Nanobody mutations against a Caudoviricetes helix-turn-helix DNA binding domain protein

Target sequence: MEDQRVFIMPRRAEGPAGLTTALRQAMDDKEVGVWRLKAACGVSHQTLANLAKGVGGVELKKAERIAAALGVPVGSLFVHKDGAELVGS

Starting nanobody, numbered sequentially along the chain: QVQLVESGGGLVQAEGSLRLSCLVSGDIFDYYIMGWYRQAPGKQREFVARIGAFGKTTYADSVRGRFTISKDNSKKTLYLQMGSLQPEDTAVYYCRLLDYGDYWGQGTQVTVSS

The two are predicted to dock like this:
């Protein structure tokens, strides 16, 4: 896997109230907030909140830890900055 | 530490409405999970409604369509709007905060008379 640090972006999704992120939907579906997710994956609660709102990006290693904590493939939550699918996702 | 204080309980006639409030005190970051539970005399505490970190709501089947959970982050207050109340809704209602620890309020009595 190539190093895709700051360029791994939240995947956009369509939700009941309009556009959202796949991360937010997964957190809602699994009934997990930023605090328990932080405890499971080691990513700060501020970063998790921002990513769920579609703000900013995250390095691949952190994206992988977030996805693992939620029990889903990393590609289901994140894409490359240019919208390309993650390799091996 | 976090403290939860419920209010808004009382006596109401069947088919009436009532709004419960739960004030969250304490200095914590948002995006935790909150909910309402209730306990009738002689019964186990049961789930009523939950609101997720980003506003997704979940309801017990017995209250779906009649109750609405909501949260006002600017006021740090959780609400439960209860409509079409029936005597079987009589209980002590508890506010719960999850995700950032696990906290309960003191409870507020709701009594529905016929």
């Amino acid at each position: 896997m190539e190093d895709q640090r700051v360029f791994i972006m939240p995947r956009r999704a369509e939700g009941p109230a309009g556009l959202t992120t796949a991360l937010r939907q997964a957190m809602d579906d699994k009934e997990v907030g930023v605090w328990r997710l932080k405890a499971a994956c080691g990513v700060s609660h501020q970063t998790l909140a921002n990513l769920a709102k579609g703000v900013g990006g995250v390095e691949l290693k952190k994206a992988e830890r977030i996805a693992a904590a939620l029990g889903v493939p990393v590609g289901s939550l994140f894409v490359h900055k240019d919208g390309a699918e993650l390799v091996g996702s | 530490q976090v403290q939860l204080v419920e209010s808004g309980g009382g006596l109401v006639q069947a088919e009436g409405s009532l709004r419960l409030s739960c004030l969250v005190s304490g200095d914590i970051f948002d995006y935790y999970i909150m909910g309402w539970y209730r306990q009738a005399p002689g019964k186990q505490r049961e789930f009523v409604a939950r609101i997720g970190a980003f506003g997704k709501t979940t309801y017990a089947d017995s209250v779906r369509g009649r109750f609405t959970i909501s949260k006002d982050n600017s006021k740090k207050t959780l609400y439960l709007q209860m409509g079409s109340l029936q005597p079987e809704d009589t209980a002590v209602y508890y506010c719960r905060l999850l995700d950032y620890g696990d906290y309960w309020g003191q409870g507020t009595q709701v009594t529905v008379s016929s």

All structures and binding outcomes described here were computed, not measured.

Mutant 1. Tyr31→Glu, in the binder's CDR1, ranked far worse than the starting sequence. The tyrosine had lain against target Val34, Ala49 and Lys53, hydrogen bonding to the lysine and, backbone to backbone, to Val34. With glutamate, the nanobody could not be placed reliably. A charge complementary to Lys53 was probably a poor exchange for a ring covering nonpolar surface. The start remained the working design, the best so far and the basis for the next mutant.

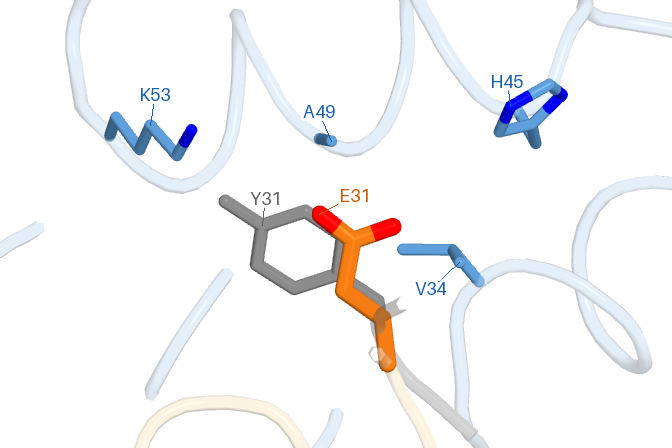
Tyr31→Glu, with the old side chain gray, the new one orange, and target Val34, His45, Ala49 and Lys53 blue. Here and below, any dashes link polar atoms that lie close in one sampled model; the discussion ignores those that don't recur across predictions.

Mutant 2. With Tyr31→Ser and the CDR2 mutations Arg50→Ala and Phe54→Leu, predicted affinity fell sharply. Ser31 only grazed the target, and Ala50 gave up the salt bridge to target Glu31. The binder shifted: where Phe54 had met target Arg24, Met27 and Ala52, Leu54 met Thr20, Arg24, Gln25 and Asp28. Binder Phe29 also lost target Val34 and Trp35. Shrinking these side chains together may have removed too much anchorage for new backbone hydrogen bonds to compensate.

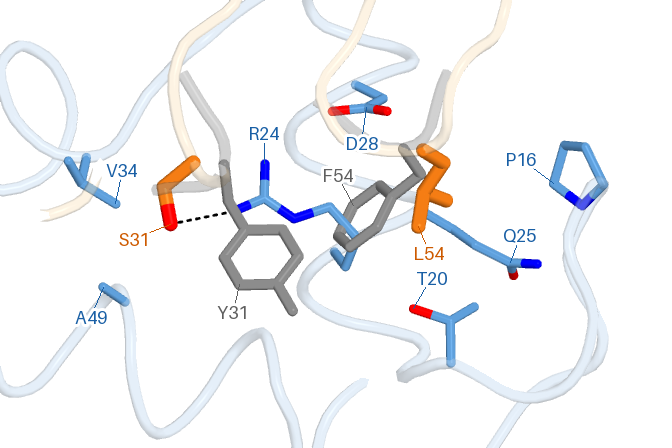
Phe54→Leu and Tyr31→Ser near target Arg24, Asp28, Val34 and Ala49, with the old binder laid onto the new pose.

Mutant 3. Tyr31→Asn, Tyr32→Leu and Phe54→Met together came out far behind in the prediction, which found no dependable binding arrangement. Binder Tyr32 had only brushed target Trp35, whereas Tyr31 and Phe54 had both made nonpolar contacts and hydrogen bonds. Losing those two rings was the likelier cause, though the mutations were not separated.

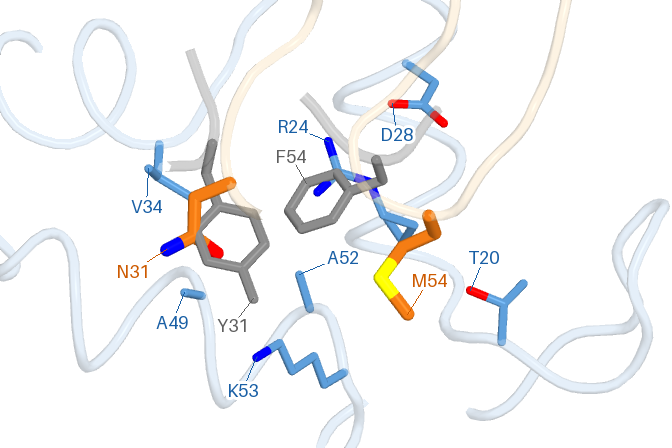
Phe54→Met and Tyr31→Asn beside target Arg24, Val34, Ala49, Ala52 and Lys53.

Mutant 4. Ile33→Tyr in CDR1 was predicted to be strongly deleterious. The isoleucine had rested against the target loop at Glu31 and Val32, and the mutant could not be docked with confidence. There was probably too little room for a long, rigid aromatic side chain so near that loop.

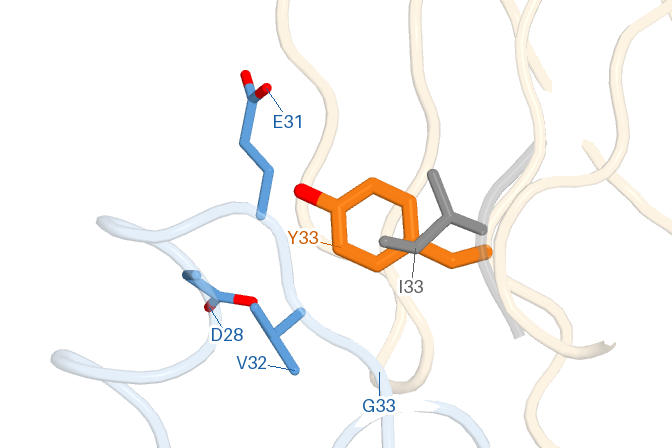
Ile33→Tyr next to target Glu31, Val32 and Gly33.

Mutant 5. Tyr100→Pro in CDR3 raised predicted affinity. Proline touched target Trp35, as tyrosine had, and the larger change was in CDR1: binder Ile28, Tyr31 and Tyr32 gained contact with Trp35, while Phe29 lost it along with Val34. The benefit may have come from this regrouping around the exposed indole, or from proline stiffening CDR3. This mutant became the working design.

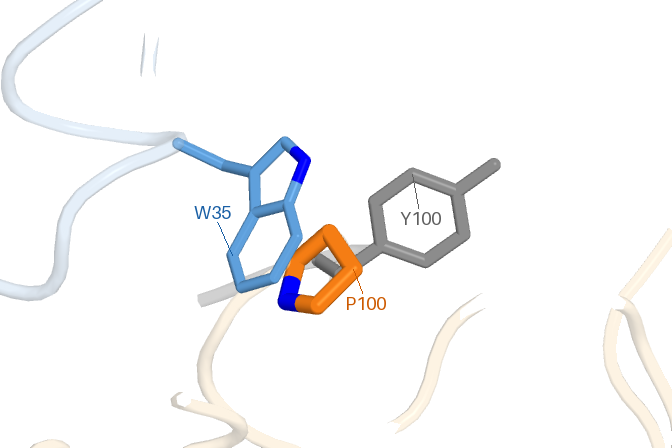
Tyr100→Pro against target Trp35.

Mutant 6. The combination of Tyr32→Trp, Arg50→Lys and Phe54→Trp ranked worse than the working design. Binder Trp32 stayed against target Trp35, and Lys50 preserved the salt bridge to target Glu31. Trp54 added target Val34 to its neighbours but lacked the backbone hydrogen bond that Phe54 had made to Arg24. With so much retained, the contacts gave no clear explanation.

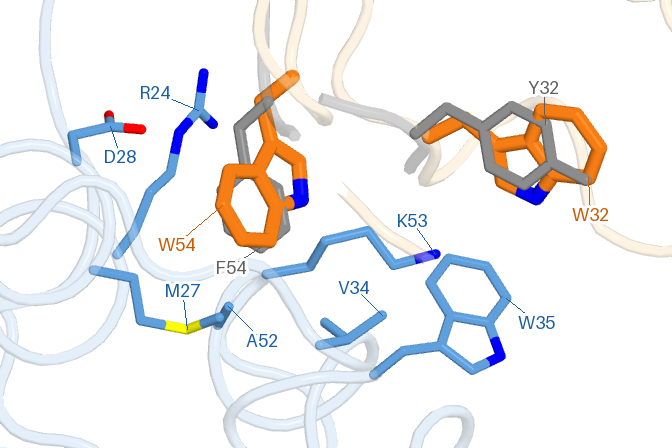
Phe54→Trp and Tyr32→Trp with target Arg24, Met27, Val34, Trp35 and Ala52.

Mutant 7. Predicted affinity dropped steeply with Phe54→Leu, Pro100→Gln and Gly101→Met, and the model settled on no reliable complex. Binder Phe54 had covered target Arg24, Met27 and Ala52, Pro100 had met Trp35, and Gly101 had skimmed Arg36. As in mutants 2 and 3, a nonaromatic residue at 54 accompanied a large loss, although replacing proline and glycine could also have reshaped CDR3.

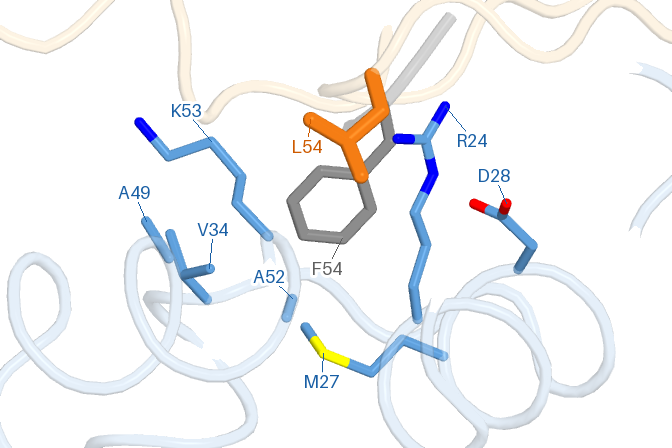
Phe54→Leu near target Arg24, Met27 and Ala52, with the mutant laid onto the earlier design's pose.

Mutant 8. Ala53→Ser, Thr57→Pro and the reversion Pro100→Tyr ranked far worse. Binder Ser53 gained a hydrogen bond to the backbone of target Val34, and Tyr100 kept contact with Trp35, which binder Tyr31 lost. Position 57 made no lasting contact before or after. The contacts did not account for so large a fall; proline may have distorted the strand leaving CDR2, or serine's hydroxyl may have been costly to bury.

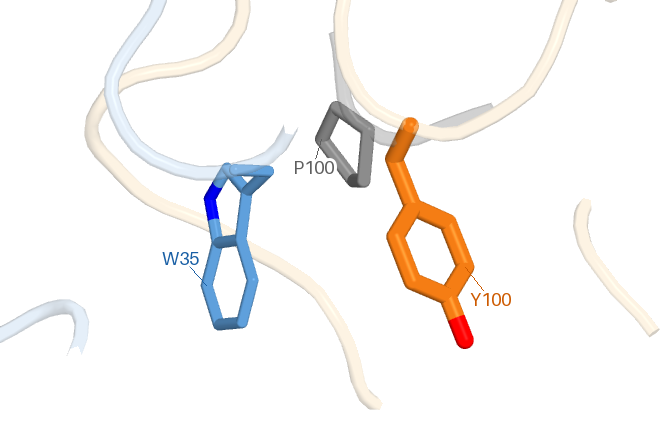
Pro100→Tyr beside target Trp35.

Mutant 9. Phe54→Trp alone came out behind in the prediction. The indole retained target Arg24, Met27 and Ala52 and reached Val34 and Ala49 as well, but the backbone hydrogen bond to Arg24 disappeared. In this setting the larger ring may have been awkward to accommodate despite touching more of the target.

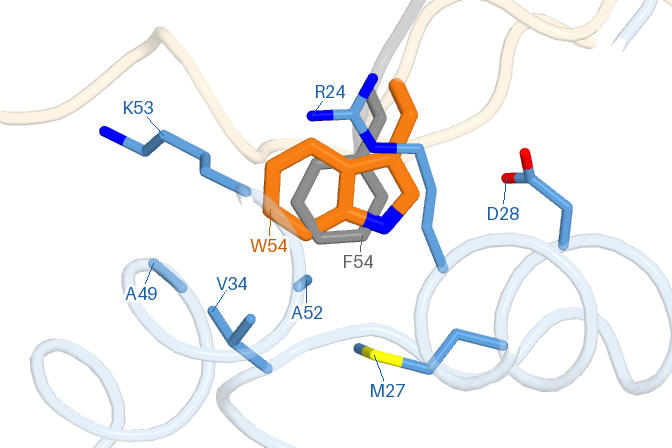
Phe54→Trp among target Arg24, Met27, Val34, Ala49 and Ala52.

Mutant 10. Ile33→Pro, Leu98→Ala and Gly101→Asn were together predicted to be neutral. Binder position 33 moved its contact from target Gly33 to Val32, Ala98 lost the backbone hydrogen bond to Arg36, and Asn101 had no consistent partner. Binder Phe29 gained target Val34, Trp35 and His45, while Ile28, Tyr31 and Tyr32 left Trp35. Gains and losses seemed to cancel, and these mutations were not carried forward.

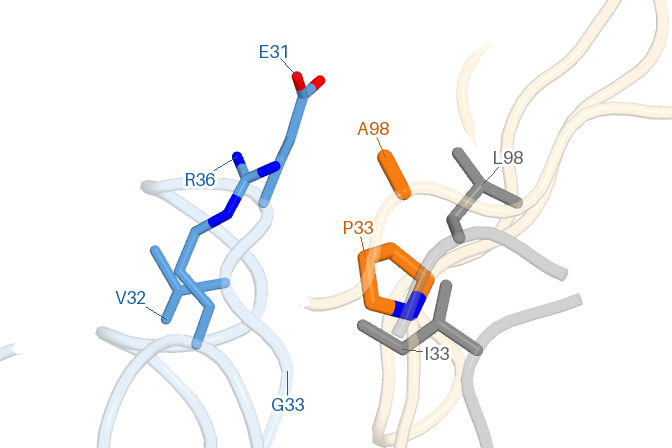
Ile33→Pro and Leu98→Ala with target Val32, Gly33 and Arg36.

Mutant 11. The CDR3 mutations Leu98→Tyr, Asp99→Trp and Pro100→Met lowered predicted affinity greatly, leaving the binding geometry unresolved. Binder Asp99 had hydrogen bonded to the backbone of target Val34, Trp35 and Arg36, with Leu98 bonding to Arg36 and Pro100 touching Trp35. Tryptophan could not imitate that carboxylate, and the added bulk may have crowded the site.

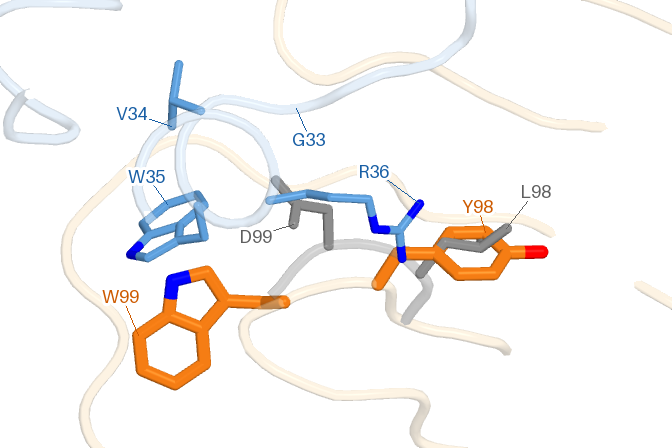
Asp99→Trp and Leu98→Tyr by target Gly33, Val34, Trp35 and Arg36, with the mutant laid onto the earlier design's pose.

Mutant 12. Asp99→Leu by itself was predicted to be severely deleterious. It too yielded no trustworthy complex. Leucine is close to aspartate in size and branching, but its side chain cannot accept hydrogen bonds. The aspartate probably capped the exposed backbone NH groups at the start of the target helix containing Trp35 and Arg36, a site well suited to a negative charge.

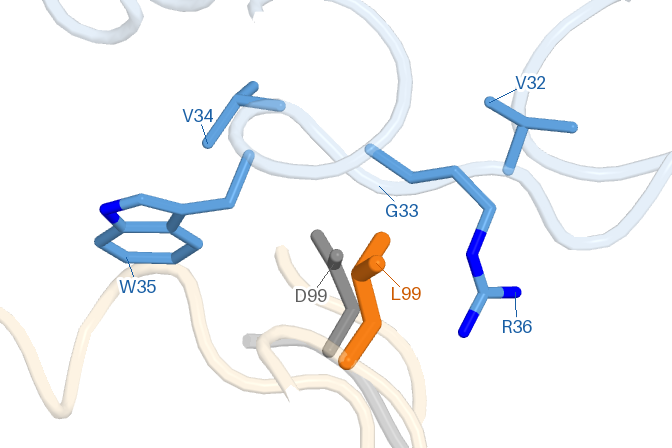
Asp99→Leu facing target Gly33, Val34, Trp35 and Arg36, with the mutant laid onto the earlier design's pose.

Mutant 13. Arg50→Lys left predicted affinity essentially unchanged. Lysine formed the same salt bridge with target Glu31, suggesting that positive charge mattered more here than arginine's particular shape. It also made this mutation an unlikely cause of the loss in mutant 6. The working design kept arginine.

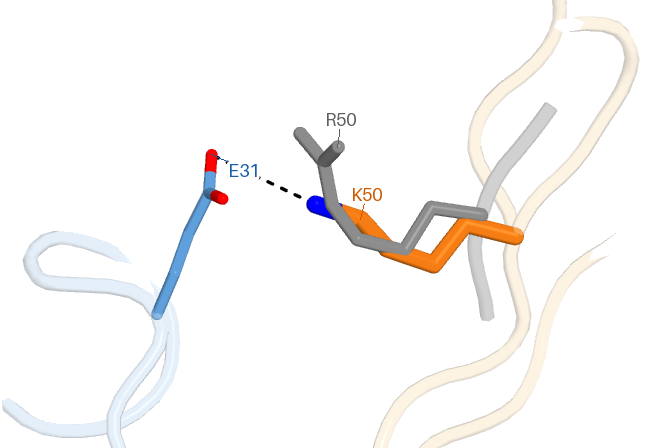
Arg50→Lys opposite target Glu31.

Mutant 14. Thr58→Arg in CDR2 ranked better. Threonine had made no persistent contact, whereas arginine reached target Glu31, lay along it in a salt bridge, and hydrogen bonded to the backbone of Asp28. A long, positive side chain plausibly suited this acidic patch, where a target helix ends and leaves backbone carbonyls available. Arg58 joined Pro100 in the working design.

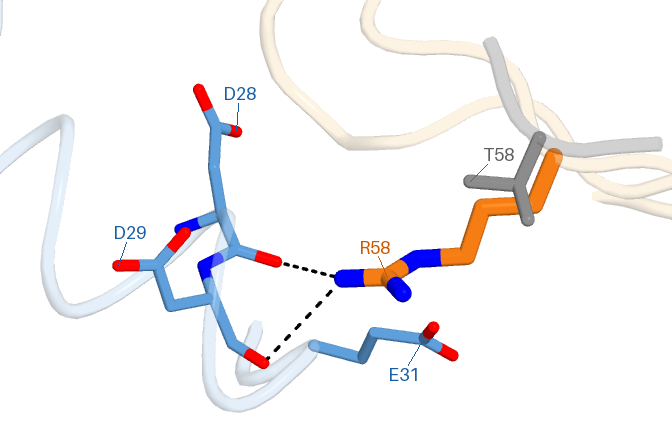
Thr58→Arg with target Asp28, Asp29 and Glu31.

Mutant 15. Phe54→Trp, now alongside Arg58, lowered predicted affinity. The indole added target Asp28, Ala49 and Lys53 to the existing contacts, and the residue's backbone hydrogen bond moved from Arg24 to Asp28. Binder Ile33 also gained target Val32. These contacts did not explain the loss, but again a wider footprint was no guarantee of a better rank.

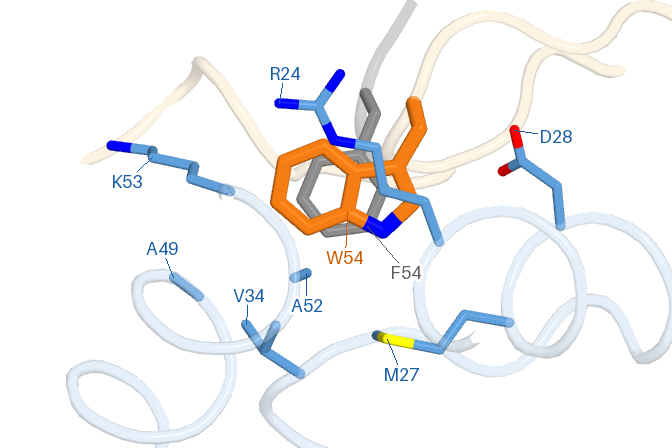
Phe54→Trp among target Arg24, Met27, Asp28, Ala52 and Lys53.

Mutant 16. Tyr31→Phe came out behind in the prediction. The ring still met target Trp35 and Ala49 and lay against Lys53, but without the hydroxyl it could no longer hydrogen bond to that lysine. The loss was milder than with glutamate in mutant 1, suggesting that both ring and hydroxyl contributed.

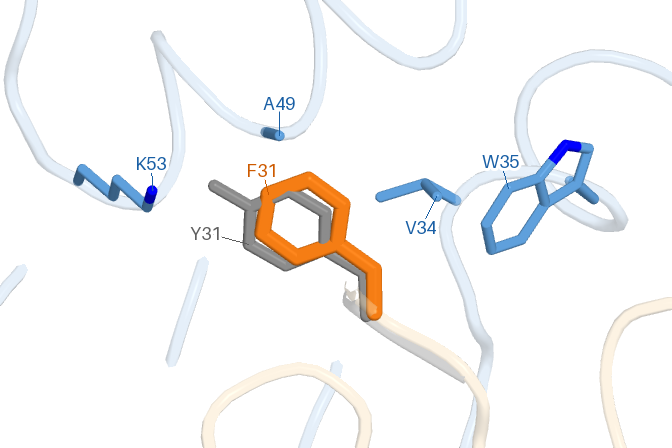
Tyr31→Phe near target Trp35, Ala49 and Lys53.

Mutant 17. With Ile33→Pro, Phe54→Trp and Pro100→Tyr, predicted affinity rose. Binder Pro33 met target Val32 instead of Gly33, Trp54 extended to Asp28 and Lys53 with a backbone hydrogen bond to Asp28, and Tyr100 reached Ala39 as well as Trp35. Binder Phe29 regained target Trp35 and His45, and Tyr31 recovered its backbone pairing with Val34. In exchange, Tyr31 and Tyr32 left Trp35, and Leu98 lost its bond to Arg36. None of these mutations had helped in earlier mutants, so they may have depended on one another, perhaps through compact Pro33 letting the loops settle around the larger rings. All three entered the working design.

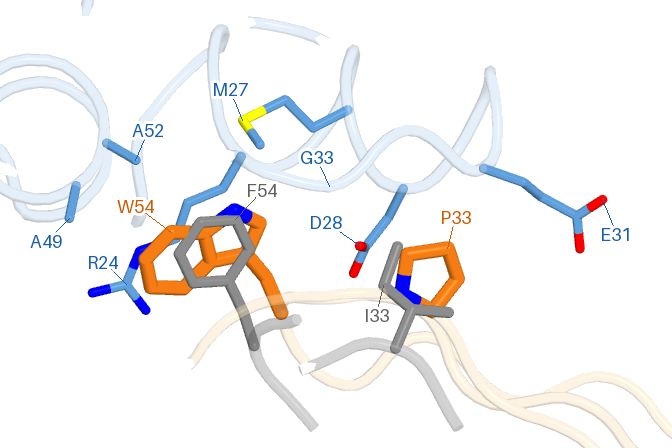
Phe54→Trp and Ile33→Pro with target Arg24, Met27, Asp28, Glu31, Gly33 and Ala52.

Mutant 18. Arg50→Tyr, Gly55→Glu and Lys56→Glu ranked far worse, with no credible placement on the target. Binder Arg50 and Lys56 had formed salt bridges with target Glu31 and Asp29, and Gly55 and Lys56 had made backbone hydrogen bonds to Asp28. Removing positive charges and adding negative ones probably turned attraction to this acidic stretch into repulsion.

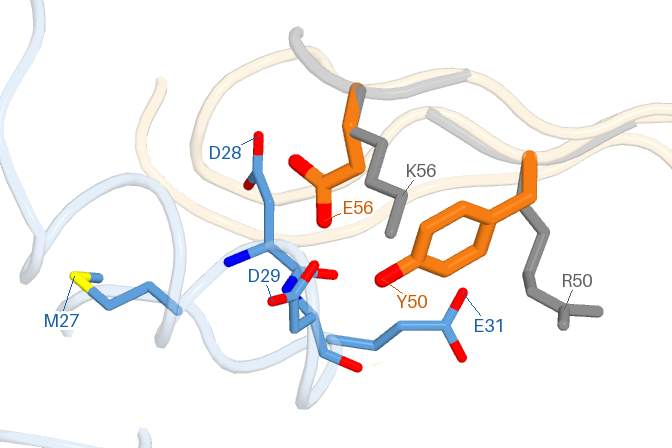
Lys56→Glu and Arg50→Tyr facing target Asp28, Asp29 and Glu31, with the mutant laid onto the earlier design's pose.

Mutant 17 was the best design overall, ranking far better than the start and having a confidently predicted interface. It carried Ile33→Pro, Phe54→Trp and Thr58→Arg, with position 100 restored to tyrosine.

Final sequence: QVQLVESGGGLVQAEGSLRLSCLVSGDIFDYYPMGWYRQAPGKQREFVARIGAWGKTRYADSVRGRFTISKDNSKKTLYLQMGSLQPEDTAVYYCRLLDYGDYWGQGTQVTVSS

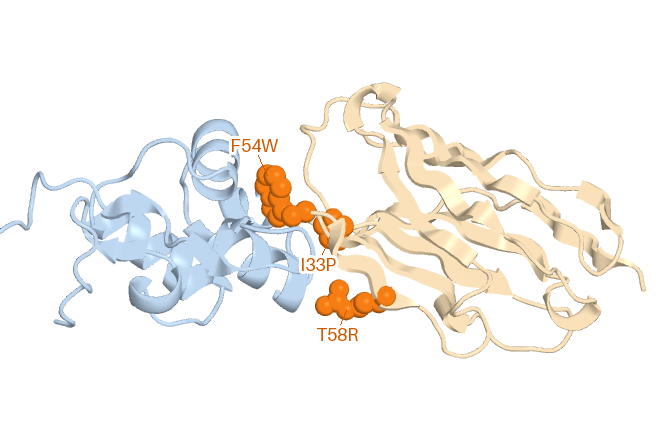
The final complex, with the target pale blue, the binder pale orange and the side chains that differ from the start as orange spheres.

The predictions favored a binder with polar anchors on both sides of the target's Glu31–Gly33 loop. On one side, binder Asp99 offered a carboxylate to the backbone around target Gly33, Trp35 and Arg36. On the other, positive side chains at binder positions 50, 56 and 58 faced target Asp28, Asp29 and Glu31, with lysine serving about as well as arginine at 50.

Aromatic side chains carried much of the remaining modelled interface. Binder position 31 did best as tyrosine, covering target Val34 and Ala49 while bonding to Lys53. Binder Phe29 and Tyr100 both met target Trp35, although proline was also workable at 100. Position 54 favored a ring against target Arg24, Met27 and Ala52; tryptophan came out ahead only in company with Pro33 and Tyr100, in a design already carrying Arg58.

The predictions argued against a nonpolar residue at binder position 99, a bulky ring at 33 and loss of the tyrosine at 31. Less directly, since these appeared only in combinations, they disfavored nonaromatic residues at 54 and negative charge in CDR2 opposite the target's acidic patch.